The target is subunit D of an A-type ATP synthase from Euryarchaeota.

Target sequence: MMEIRPTRSGLIEVKRRIEIAKKGWELLKRKRDALVSEFFKIMEQTAELRRKVNEKYAKAYEKLSLAKAVEGTPAIVSAAMSVREAPEIDVSFKNIMGVKVPKVKSKGKIKRKIWERGYGILGTSTLIDEVSKEYEELLEMGVKLTELENTLVRLLDEIDKNKRRVNALEYIVIPNLERTSREIRFKLEEMEREDIFRLKRFKR

Starting nanobody (both chains numbered sequentially, not by an antibody scheme): DVQLQESGGGLVQAGGSLRLSCAASGSNVLGFLAGWWRQAPGKEREFVARILRREYTQLADSVKGRFTISIDSAENTLALQMNRLKPEDTAVYYCFAILYEKYWGQGTQVTVSS

Folding the sequences together gives this model.
Amino acid sequence: MMEIRPTRSGLIEVKRRIEIAKKGWELLKRKRDALVSEFFKIMEQTAELRRKVNEKYAKAYEKLSLAKAVEGTPAIVSAAMSVREAPEIDVSFKNIMGVKVPKVKSKGKIKRKIWERGYGILGTSTLIDEVSKEYEELLEMGVKLTELENTLVRLLDEIDKNKRRVNALEYIVIPNLERTSREIRFKLEEMEREDIFRLKRFKR
Amino acid sequence: DVQLQESGGGLVQAGGSLRLSCAASGSNVLGFLAGWWRQAPGKEREFVARILRREYTQLADSVKGRFTISIDSAENTLALQMNRLKPEDTAVYYCFAILYEKYWGQGTQVTVSS
């Protein structure tokens, strides 16, 4: 940076670098504003889903309590022990404004039909089936909630990185280049003054 | 134990100004997300303004250019400066903050007379 010569071409190069740095500074500020707007949008979605999850959990707990009262805890444990498989979860990534965020998908269905749940249809109460349905729906909502929450964390990380880049340009890079530009301009004016003084001495 | 306490509400004539304050009992509670909502009689609660990480602000379209939100870190207070008030700004204004849970104040009445 400080190796630019005090010439007209050196001054032009420093001024060009200032222009490029200021363009980058403005672009980063626009990206920051877009990232913050996206953060608020996804935050609203996350809050809405979390409210729904809390309501669903309360209902599922009430249904589980009723099933225990009617069928007895051993029947509930027996049905739980007969579950044949758990769903698998795939994690992939998508791009939001240059930020890689998770996309979480279940490899299998989280909500299952009655004959897919693994416990016997005959001899199982309707209350146990209702409890199974409620908790499967909760798991599906929880997967989505995890996706949204991870997206929020990654957006915050990118906002923080962007802030550091904006600050470096604003308080370090641009001021240093502007100082260099002023120093070169001052030296060029000083050299011009000395040349005029020498020419005047020879003519007189 | 986190508490949010609003102050600064009252009666003001149209075109006037008010400054609402929200004092937070916990030093970190305003550090993530904080803001203001309002509820006019017979209407649902409406977003007014919020601030992320004490720095990034968003205001509702209905108050842009008239309201300013800020945090005074020394006083640990959230402020809402309301200028050029209109009768439709009449509402109960609620302070909120989010850290690990959502916290609400009790509300302060703002009444703008014509």
């Amino acid at each position: 940076m400080m190796e630019i010569r005090p010439t007209r071409s050196g001054l032009i190069e420093v001024k060009r670098r200032i222009e490029i740095a200021k363009k980058g500074w403005e672009l980063l500020k626009r990206k920051r504003d877009a990232l913050v707007s996206e953060f608020f949008k996804i935050m609203e979605q996350t809050a809405e889903l979390r409210r729904k999850v809390n309501e669903k959990y309360a209902k599922a707990y009430e249904k589980l309590s009723l099933a225990k009262a009617v069928e007895g805890t051993p029947a509930i444990v027996s049905a739980a022990m007969s579950v044949r498989e758990a769903p698998e979860i795939d994690v992939s990534f998508k791009n939001i404004m240059g930020v890689k965020v998770p996309k979480v998908k279940s490899k299998g269905k989280i909500k299952r039909k009655i004959w897919e749940r693994g416990y016997g249809i005959l001899g199982t109460s309707t209350l146990i089936d209702e409890v199974s349905k409620e908790y499967e729906e909760l798991l599906e909502m929880g997967v989505k909630l995890t996706e949204l929450e991870n997206t929020l964390v990654r957006l915050l990380d990118e906002i923080d990185k962007n802030k550091r880049r904006v600050n470096a340009l604003e308080y370090i890079v641009i001021p240093n280049l502007e100082r260099t530009s002023r120093e070169i301009r001052f030296k060029l004016e000083e050299m011009e003054r000395e040349d005029i003084f020498r020419l005047k001495r020879f003519k007189r | 134990d986190v508490q949010l306490q609003e102050s600064g509400g009252g009666l003001v004539q149209a075109g006037g100004s008010l400054r609402l304050s929200c004092a937070a009992s916990g030093s970190n509670v305003l550090g993530f997300l904080a803001g203001w909502w309002r509820q006019a009689p017979g209407k649902e609660r409406e977003f007014v303004a919020r601030i992320l990480r004490r720095e990034y602000t968003q205001l509702a379209d209905s108050v842009k250019g008239r309201f300013t939100i800020s945090i005074d870190s020394a006083e640990n207070t959230l402020a809402l400066q309301m200028n050029r008030l209109k009768p439709e700004d009449t509402a109960v204004y609620y302070c909120f903050a989010i850290l690990y849970e959502k916290y609400w104040g009790q509300g302060t009445q703002v009444t703008v007379s014509s």

All structures and binding effects here are computed, so treat them as presumably reasonable guesses rather than measurements.

## Variant 1: Glu55 to Gln

Mutating the nanobody's Glu55 to Gln reduced predicted binding. This CDR2 glutamate had formed a salt bridge with target Lys163, and the mutant could not be placed reliably. Glutamine has nearly the same shape but is neutral, which suggests that the charge mattered.

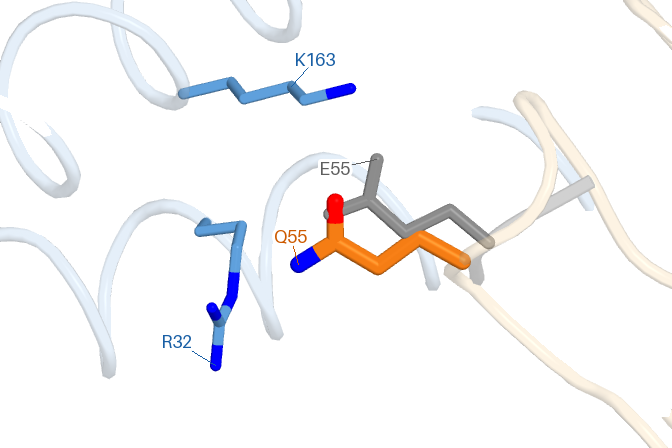
Glu55 to Gln near target Arg32 and Lys163, with the old side chain gray, the new one orange and target residues blue. Here and below, any dashes link polar atoms that lie close in one sampled model; the text counts only contacts that most of the models share.

## Variant 2: Arg53 to His

Predicted affinity decreased sharply with Arg53 to His, also in CDR2. The arginine had paired with target Asp160, whereas the mutant's binding mode was uncertain. Histidine is shorter and mostly uncharged, so lost reach, lost charge or its rigid ring could have been responsible.

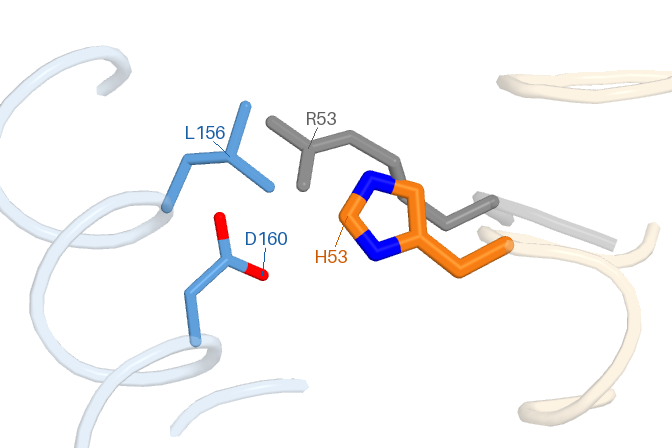
Arg53 to His, with target Leu156 and Asp160.

## Variant 3: Arg50 to Tyr

Changing the nanobody's Arg50 to Tyr greatly reduced predicted binding. This CDR2 residue had lain against target Phe40 and Met43 while forming a salt bridge with Glu44. No dependable pose emerged for tyrosine, which probably could not reproduce that combination of flexible stem and charged tip.

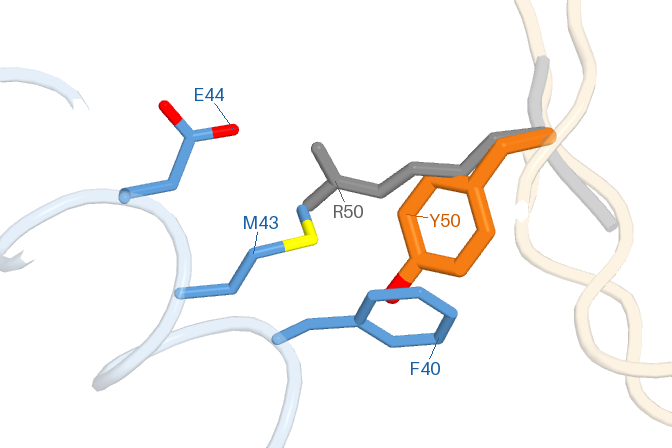
Arg50 to Tyr overlaid on the baseline pose, with target Phe40, Met43 and Glu44.

## Variant 4: Leu52 to Val

Leu52 to Val caused a large decrease in predicted affinity. From CDR2, the leucine had reached a hydrophobic patch of target Phe39, Phe40 and Leu156. The mutant's position was unresolved, but valine is one carbon shorter and may have filled the patch poorly.

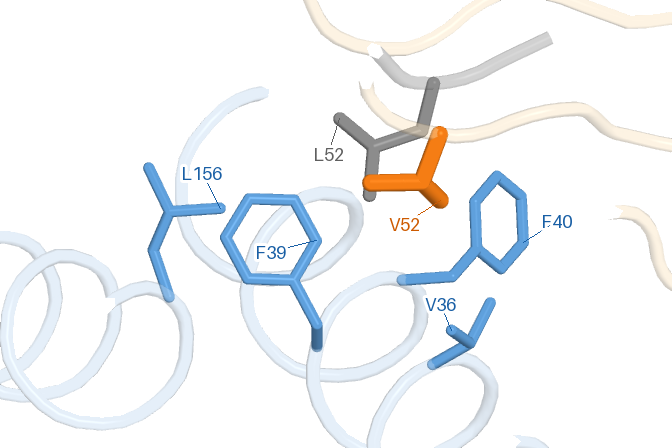
Leu52 to Val, with target Val36, Phe39, Phe40 and Leu156.

## Variant 5: Arg53 to Gly

With Arg53 mutated to Gly, predicted binding was much reduced. The side chain that had bridged to target Asp160 was gone, and no clear complex was modelled. Glycine also loosens the backbone, so the loss need not have come from charge alone.

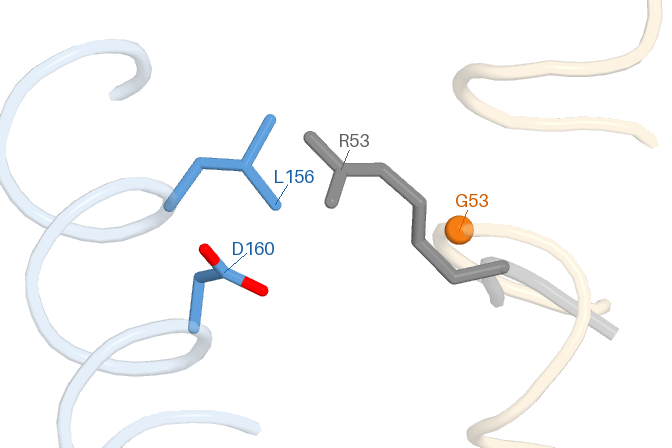
Arg53 to Gly, with target Leu156 and Asp160.

## Variant 6: Phe32 to His

Phe32 to His, in CDR1, lowered predicted affinity substantially. The phenylalanine had rested on target Leu156, while the histidine version found no convincing placement. A smaller, polar ring was probably a poor partner for that greasy surface.

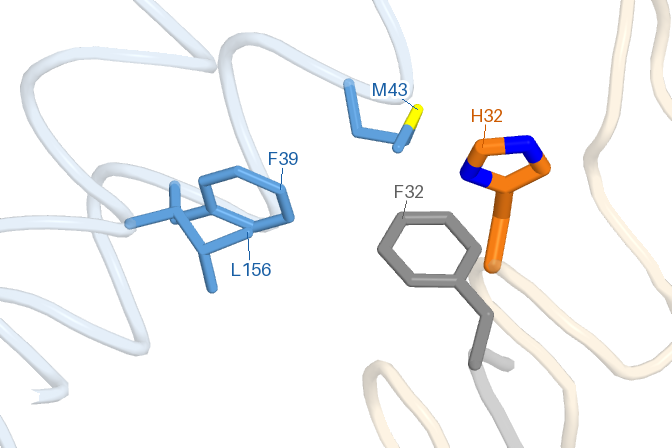
Phe32 to His, with target Phe39, Met43 and Leu156.

## Variant 7: Arg50 to Val, Leu52 to Val, Glu55 to Asp

Combining the nanobody mutations Arg50 to Val, Leu52 to Val and Glu55 to Asp strongly reduced predicted binding. The original residues had supplied salt bridges to target Glu44 and Lys163 and packing around Phe40. All three replacements were shorter, and the pose became uncertain. Val52 alone had already caused a large drop, so this said little about the other two.

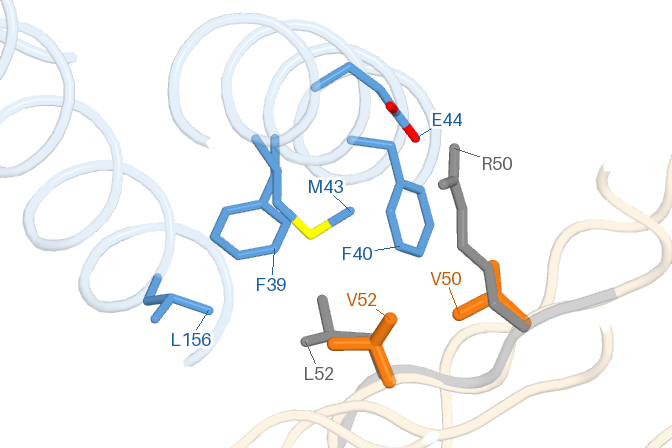
Leu52 to Val and Arg50 to Val overlaid on the baseline pose, with target Phe39, Phe40, Met43, Glu44 and Leu156.

## Variant 8: Leu33 to Tyr

Leu33 to Tyr, in CDR1, increased predicted affinity. Leucine had contacted only target Met43, but tyrosine lay across Phe40, Met43 and Glu44 and hydrogen-bonded to Glu44. A ring with a polar tip suits such a boundary between hydrophobic and acidic surface.

The pose also shifted. The nanobody's Phe32 and Ile98 gained packing on target Met43, its Gln58 gained a hydrogen bond to target Ser37, and its Leu52 lost touch with target Leu156. The benefit may therefore have come partly from the new seating. This became the baseline.

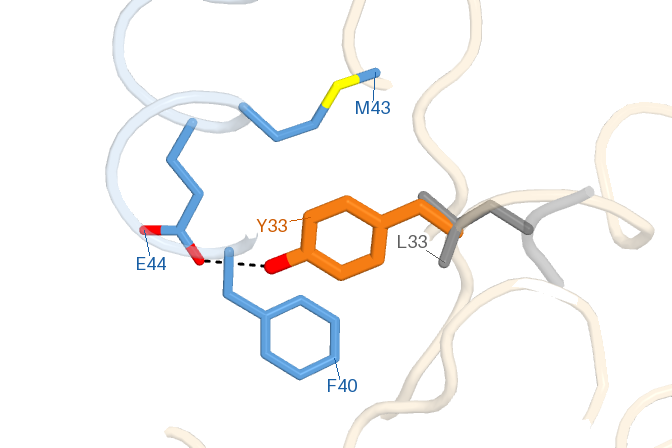
Leu33 to Tyr, with target Phe40, Met43 and Glu44.

## Variant 9: Glu101 to Leu

Predicted binding improved with Glu101 to Leu in CDR3. The glutamate's hydrogen bond to target Asn54 gave way to leucine packing against target Arg50 and Arg51, and the nanobody's Leu99 gained a backbone hydrogen bond to target Arg50. Arginines have long hydrocarbon stems, which may explain why a hydrophobic residue did better than an acid here. Leu101 joined Tyr33 in the baseline.

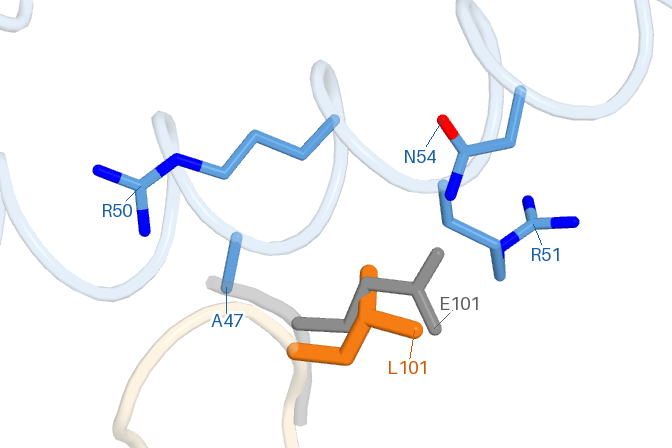
Glu101 to Leu, with target Ala47, Arg50, Arg51 and Asn54.

## Variant 10: Phe32 to Tyr, Arg50 to Thr, Ile98 to Leu

Together, Phe32 to Tyr, Arg50 to Thr and Ile98 to Leu in the nanobody cut predicted affinity steeply. In the baseline, Phe32 had covered target Phe39, Met43 and Leu156, the nanobody's Arg50 had leaned on Phe40, and Ile98 in CDR3 had met Met43, Glu44 and Ala47. The mutant lacked a trustworthy pose. Added polarity, lost length or altered branching could each have disturbed this packing.

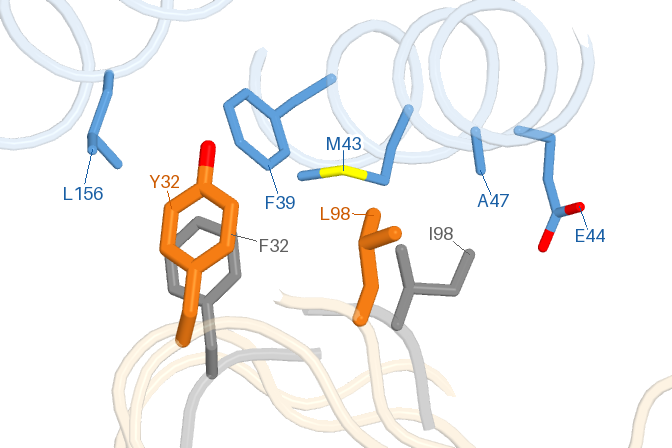
Phe32 to Tyr and Ile98 to Leu, with target Phe39, Met43, Glu44, Ala47 and Leu156.

## Variant 11: Leu52 to Lys

Leu52 to Lys left predicted binding far weaker. Leucine had sat against target Phe39 and Phe40, and the lysine version could not be positioned with any certainty. Burying a charge in that hydrophobic patch would probably be costly.

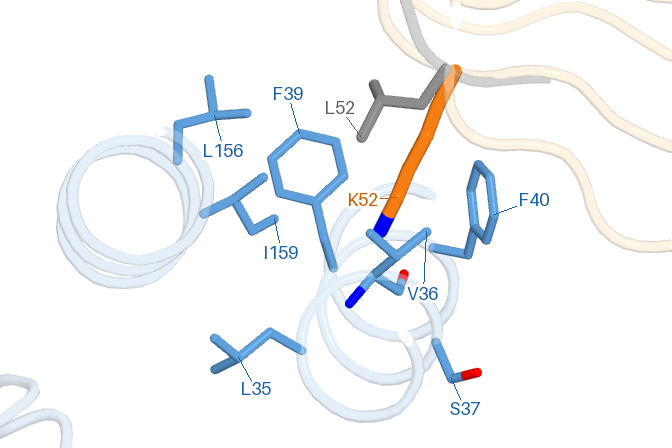
Leu52 to Lys overlaid on the baseline pose, with target residues including Val36, Phe39, Phe40 and Leu156.

## Variant 12: Tyr33 to Lys

A large fall in predicted affinity followed Tyr33 to Lys. The ring that had contacted target Phe40, Met43 and Glu44 was removed, and the binding mode was left in doubt. Lysine might in principle pair with Glu44, but its charge was perhaps unwelcome so close to Phe40 and Met43.

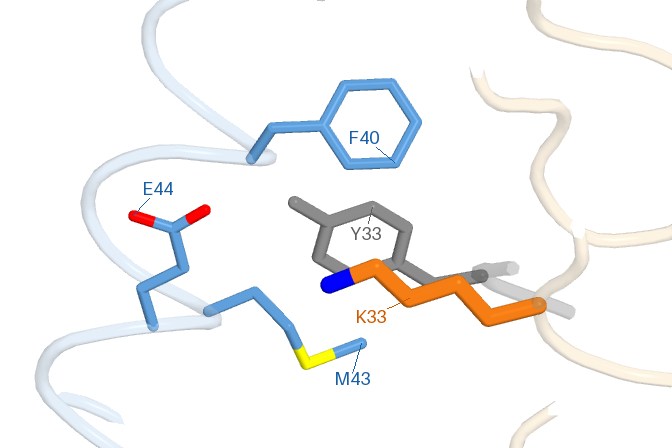
Tyr33 to Lys, with target Phe40, Met43 and Glu44.

## Variant 13: Tyr33 to Ala, Ala34 to Ser, Tyr56 to Phe

The combination of Tyr33 to Ala, Ala34 to Ser and Tyr56 to Phe improved predicted binding. In CDR1, Ala33 retained only the contact with target Phe40, giving up Met43 and Glu44. Ser34 grazed Phe40, where alanine had made no consistent contact. In CDR2, Phe56 kept the tyrosine's packing on target Arg32, Val36 and Ile159 and added Lys163.

Elsewhere, the nanobody's Gln58 traded target Phe40 for packing on Val36 and a hydrogen bond to the Asp33 backbone. Its Lys102 reached target Glu44, and its Ile98 left target Ala47. No single mutation could be credited, but a large ring at position 33 was evidently dispensable in this setting. All three were carried into the baseline.

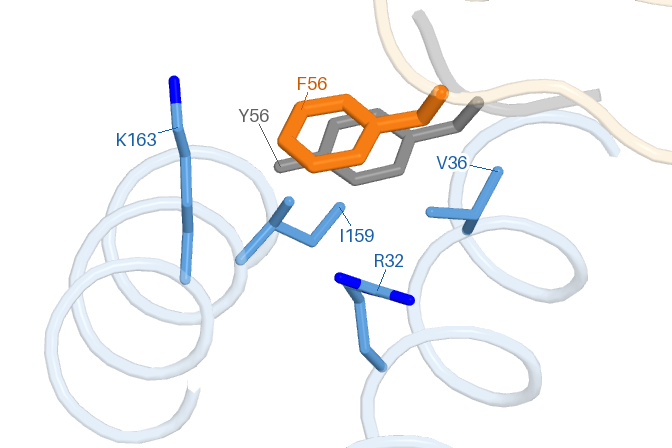
Tyr56 to Phe, with target Arg32, Val36, Ile159 and Lys163.

## Variant 14: Leu52 to Val

On this baseline, Leu52 to Val reduced predicted binding, though less severely than before. Valine touched target Phe39 and Phe40 just as leucine had, so the contacts did not explain the loss. A looser fit is plausible.

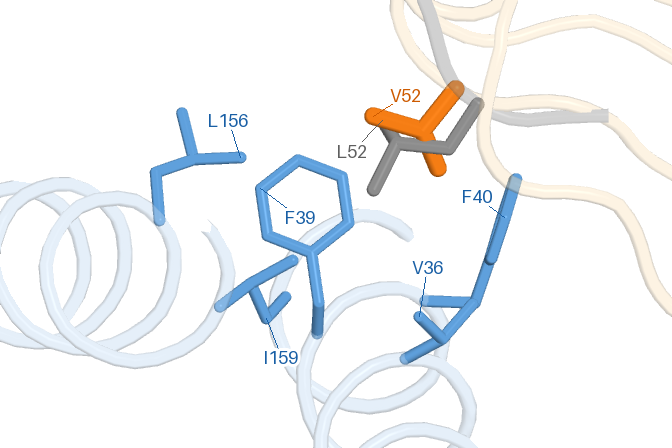
Leu52 to Val, with target Val36, Phe39, Phe40, Leu156 and Ile159.

## Variant 15: Arg53 to Leu, Phe56 to Tyr, Tyr100 to Gly

Predicted binding was essentially unchanged by Arg53 to Leu, Phe56 to Tyr and Tyr100 to Gly together. Leu53 lost the salt bridge to target Asp160 and only brushed Leu156, which arginine had packed against. Tyr56 gave up target Lys163. In CDR3, Gly100 kept the backbone hydrogen bond to target Arg50 but lost the packing on it and the hydrogen bond to Asn54. The nanobody's Leu99 also lost its backbone bond.

The contacts did not account for this tolerance, although the Asp160 bridge was apparently not essential here. The baseline was kept.

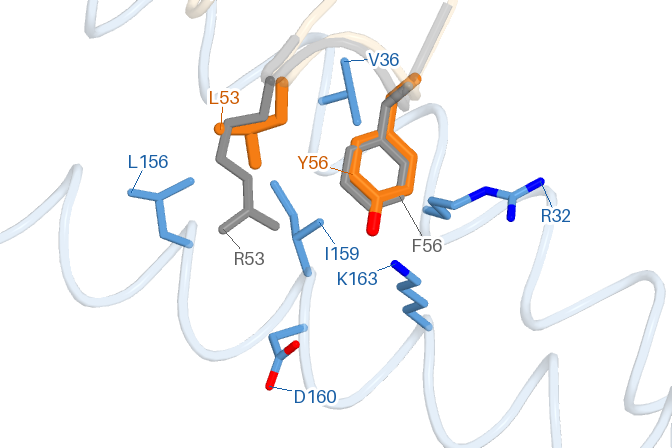
Phe56 to Tyr and Arg53 to Leu, with target Arg32, Val36, Leu156, Ile159, Asp160 and Lys163.

## Variant 16: Tyr100 to Phe

Tyr100 to Phe made no real difference to predicted affinity and was not adopted. Phenylalanine preserved the packing and backbone hydrogen bond with target Arg50. The bond to target Asn54 disappeared, as did the backbone bond from the nanobody's Leu99, suggesting that neither contributed much.

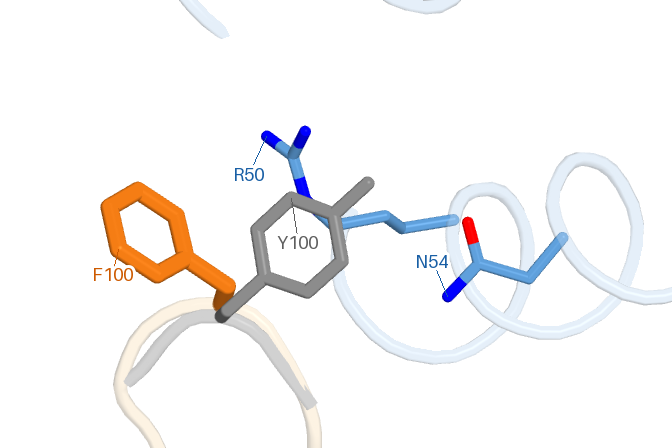
Tyr100 to Phe, with target Arg50 and Asn54.

## Variant 17: Leu99 to Phe

With Leu99 to Phe in CDR3, predicted binding stayed about level. Leucine had contributed a backbone hydrogen bond to target Arg50, while phenylalanine only skimmed target Met43 and Arg50. The larger side chain seemed to find little to grip, and the baseline stood.

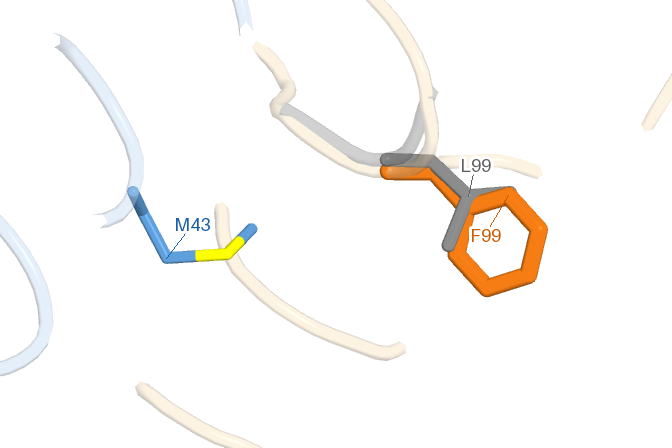
Leu99 to Phe, with target Met43.

## What the predictions favor

The best design was variant 13, which differed from the start by Leu33 to Ala, Ala34 to Ser, Tyr56 to Phe and Glu101 to Leu. Its predicted binding was greatly improved overall, although the modelled interface was only moderately certain.

Final sequence: DVQLQESGGGLVQAGGSLRLSCAASGSNVLGFASGWWRQAPGKEREFVARILRREFTQLADSVKGRFTISIDSAENTLALQMNRLKPEDTAVYYCFAILYLKYWGQGTQVTVSS

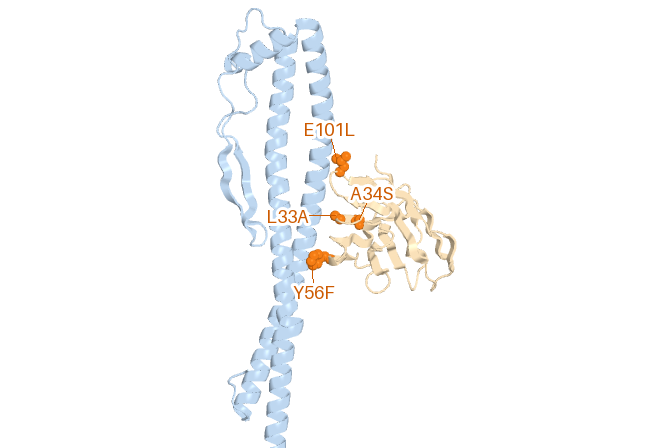
The final complex, with the target pale blue, the nanobody pale orange and side chains that differ from the start as orange spheres.

The predictions favored hydrophobic coverage of the target's helical patch at Phe39, Phe40, Met43 and Leu156. On the nanobody, that meant Phe32, a full-length leucine at 52 and Arg50 lying against target Phe40, supported by Ile98. Position 33 accepted tyrosine or, alongside other mutations, alanine.

Around that patch, they favored an acid at nanobody position 55 facing target Lys163, an aromatic ring at 56 over target Val36 and Ile159, and leucine at 101 against target Arg50 and Arg51. The nanobody's Gln58 and Lys102 added polar contacts, including a salt bridge from Lys102 to target Glu44, but neither was mutated. Arg53 was the safer choice opposite target Asp160, though leucine was tolerated in one combination. Positions 99 and 100 were forgiving.

The nanobody changes to avoid, on these predictions, were lysine at 33 or 52, valine at 52, histidine at 32, histidine or glycine at 53, neutralizing Glu55, and replacing Arg50.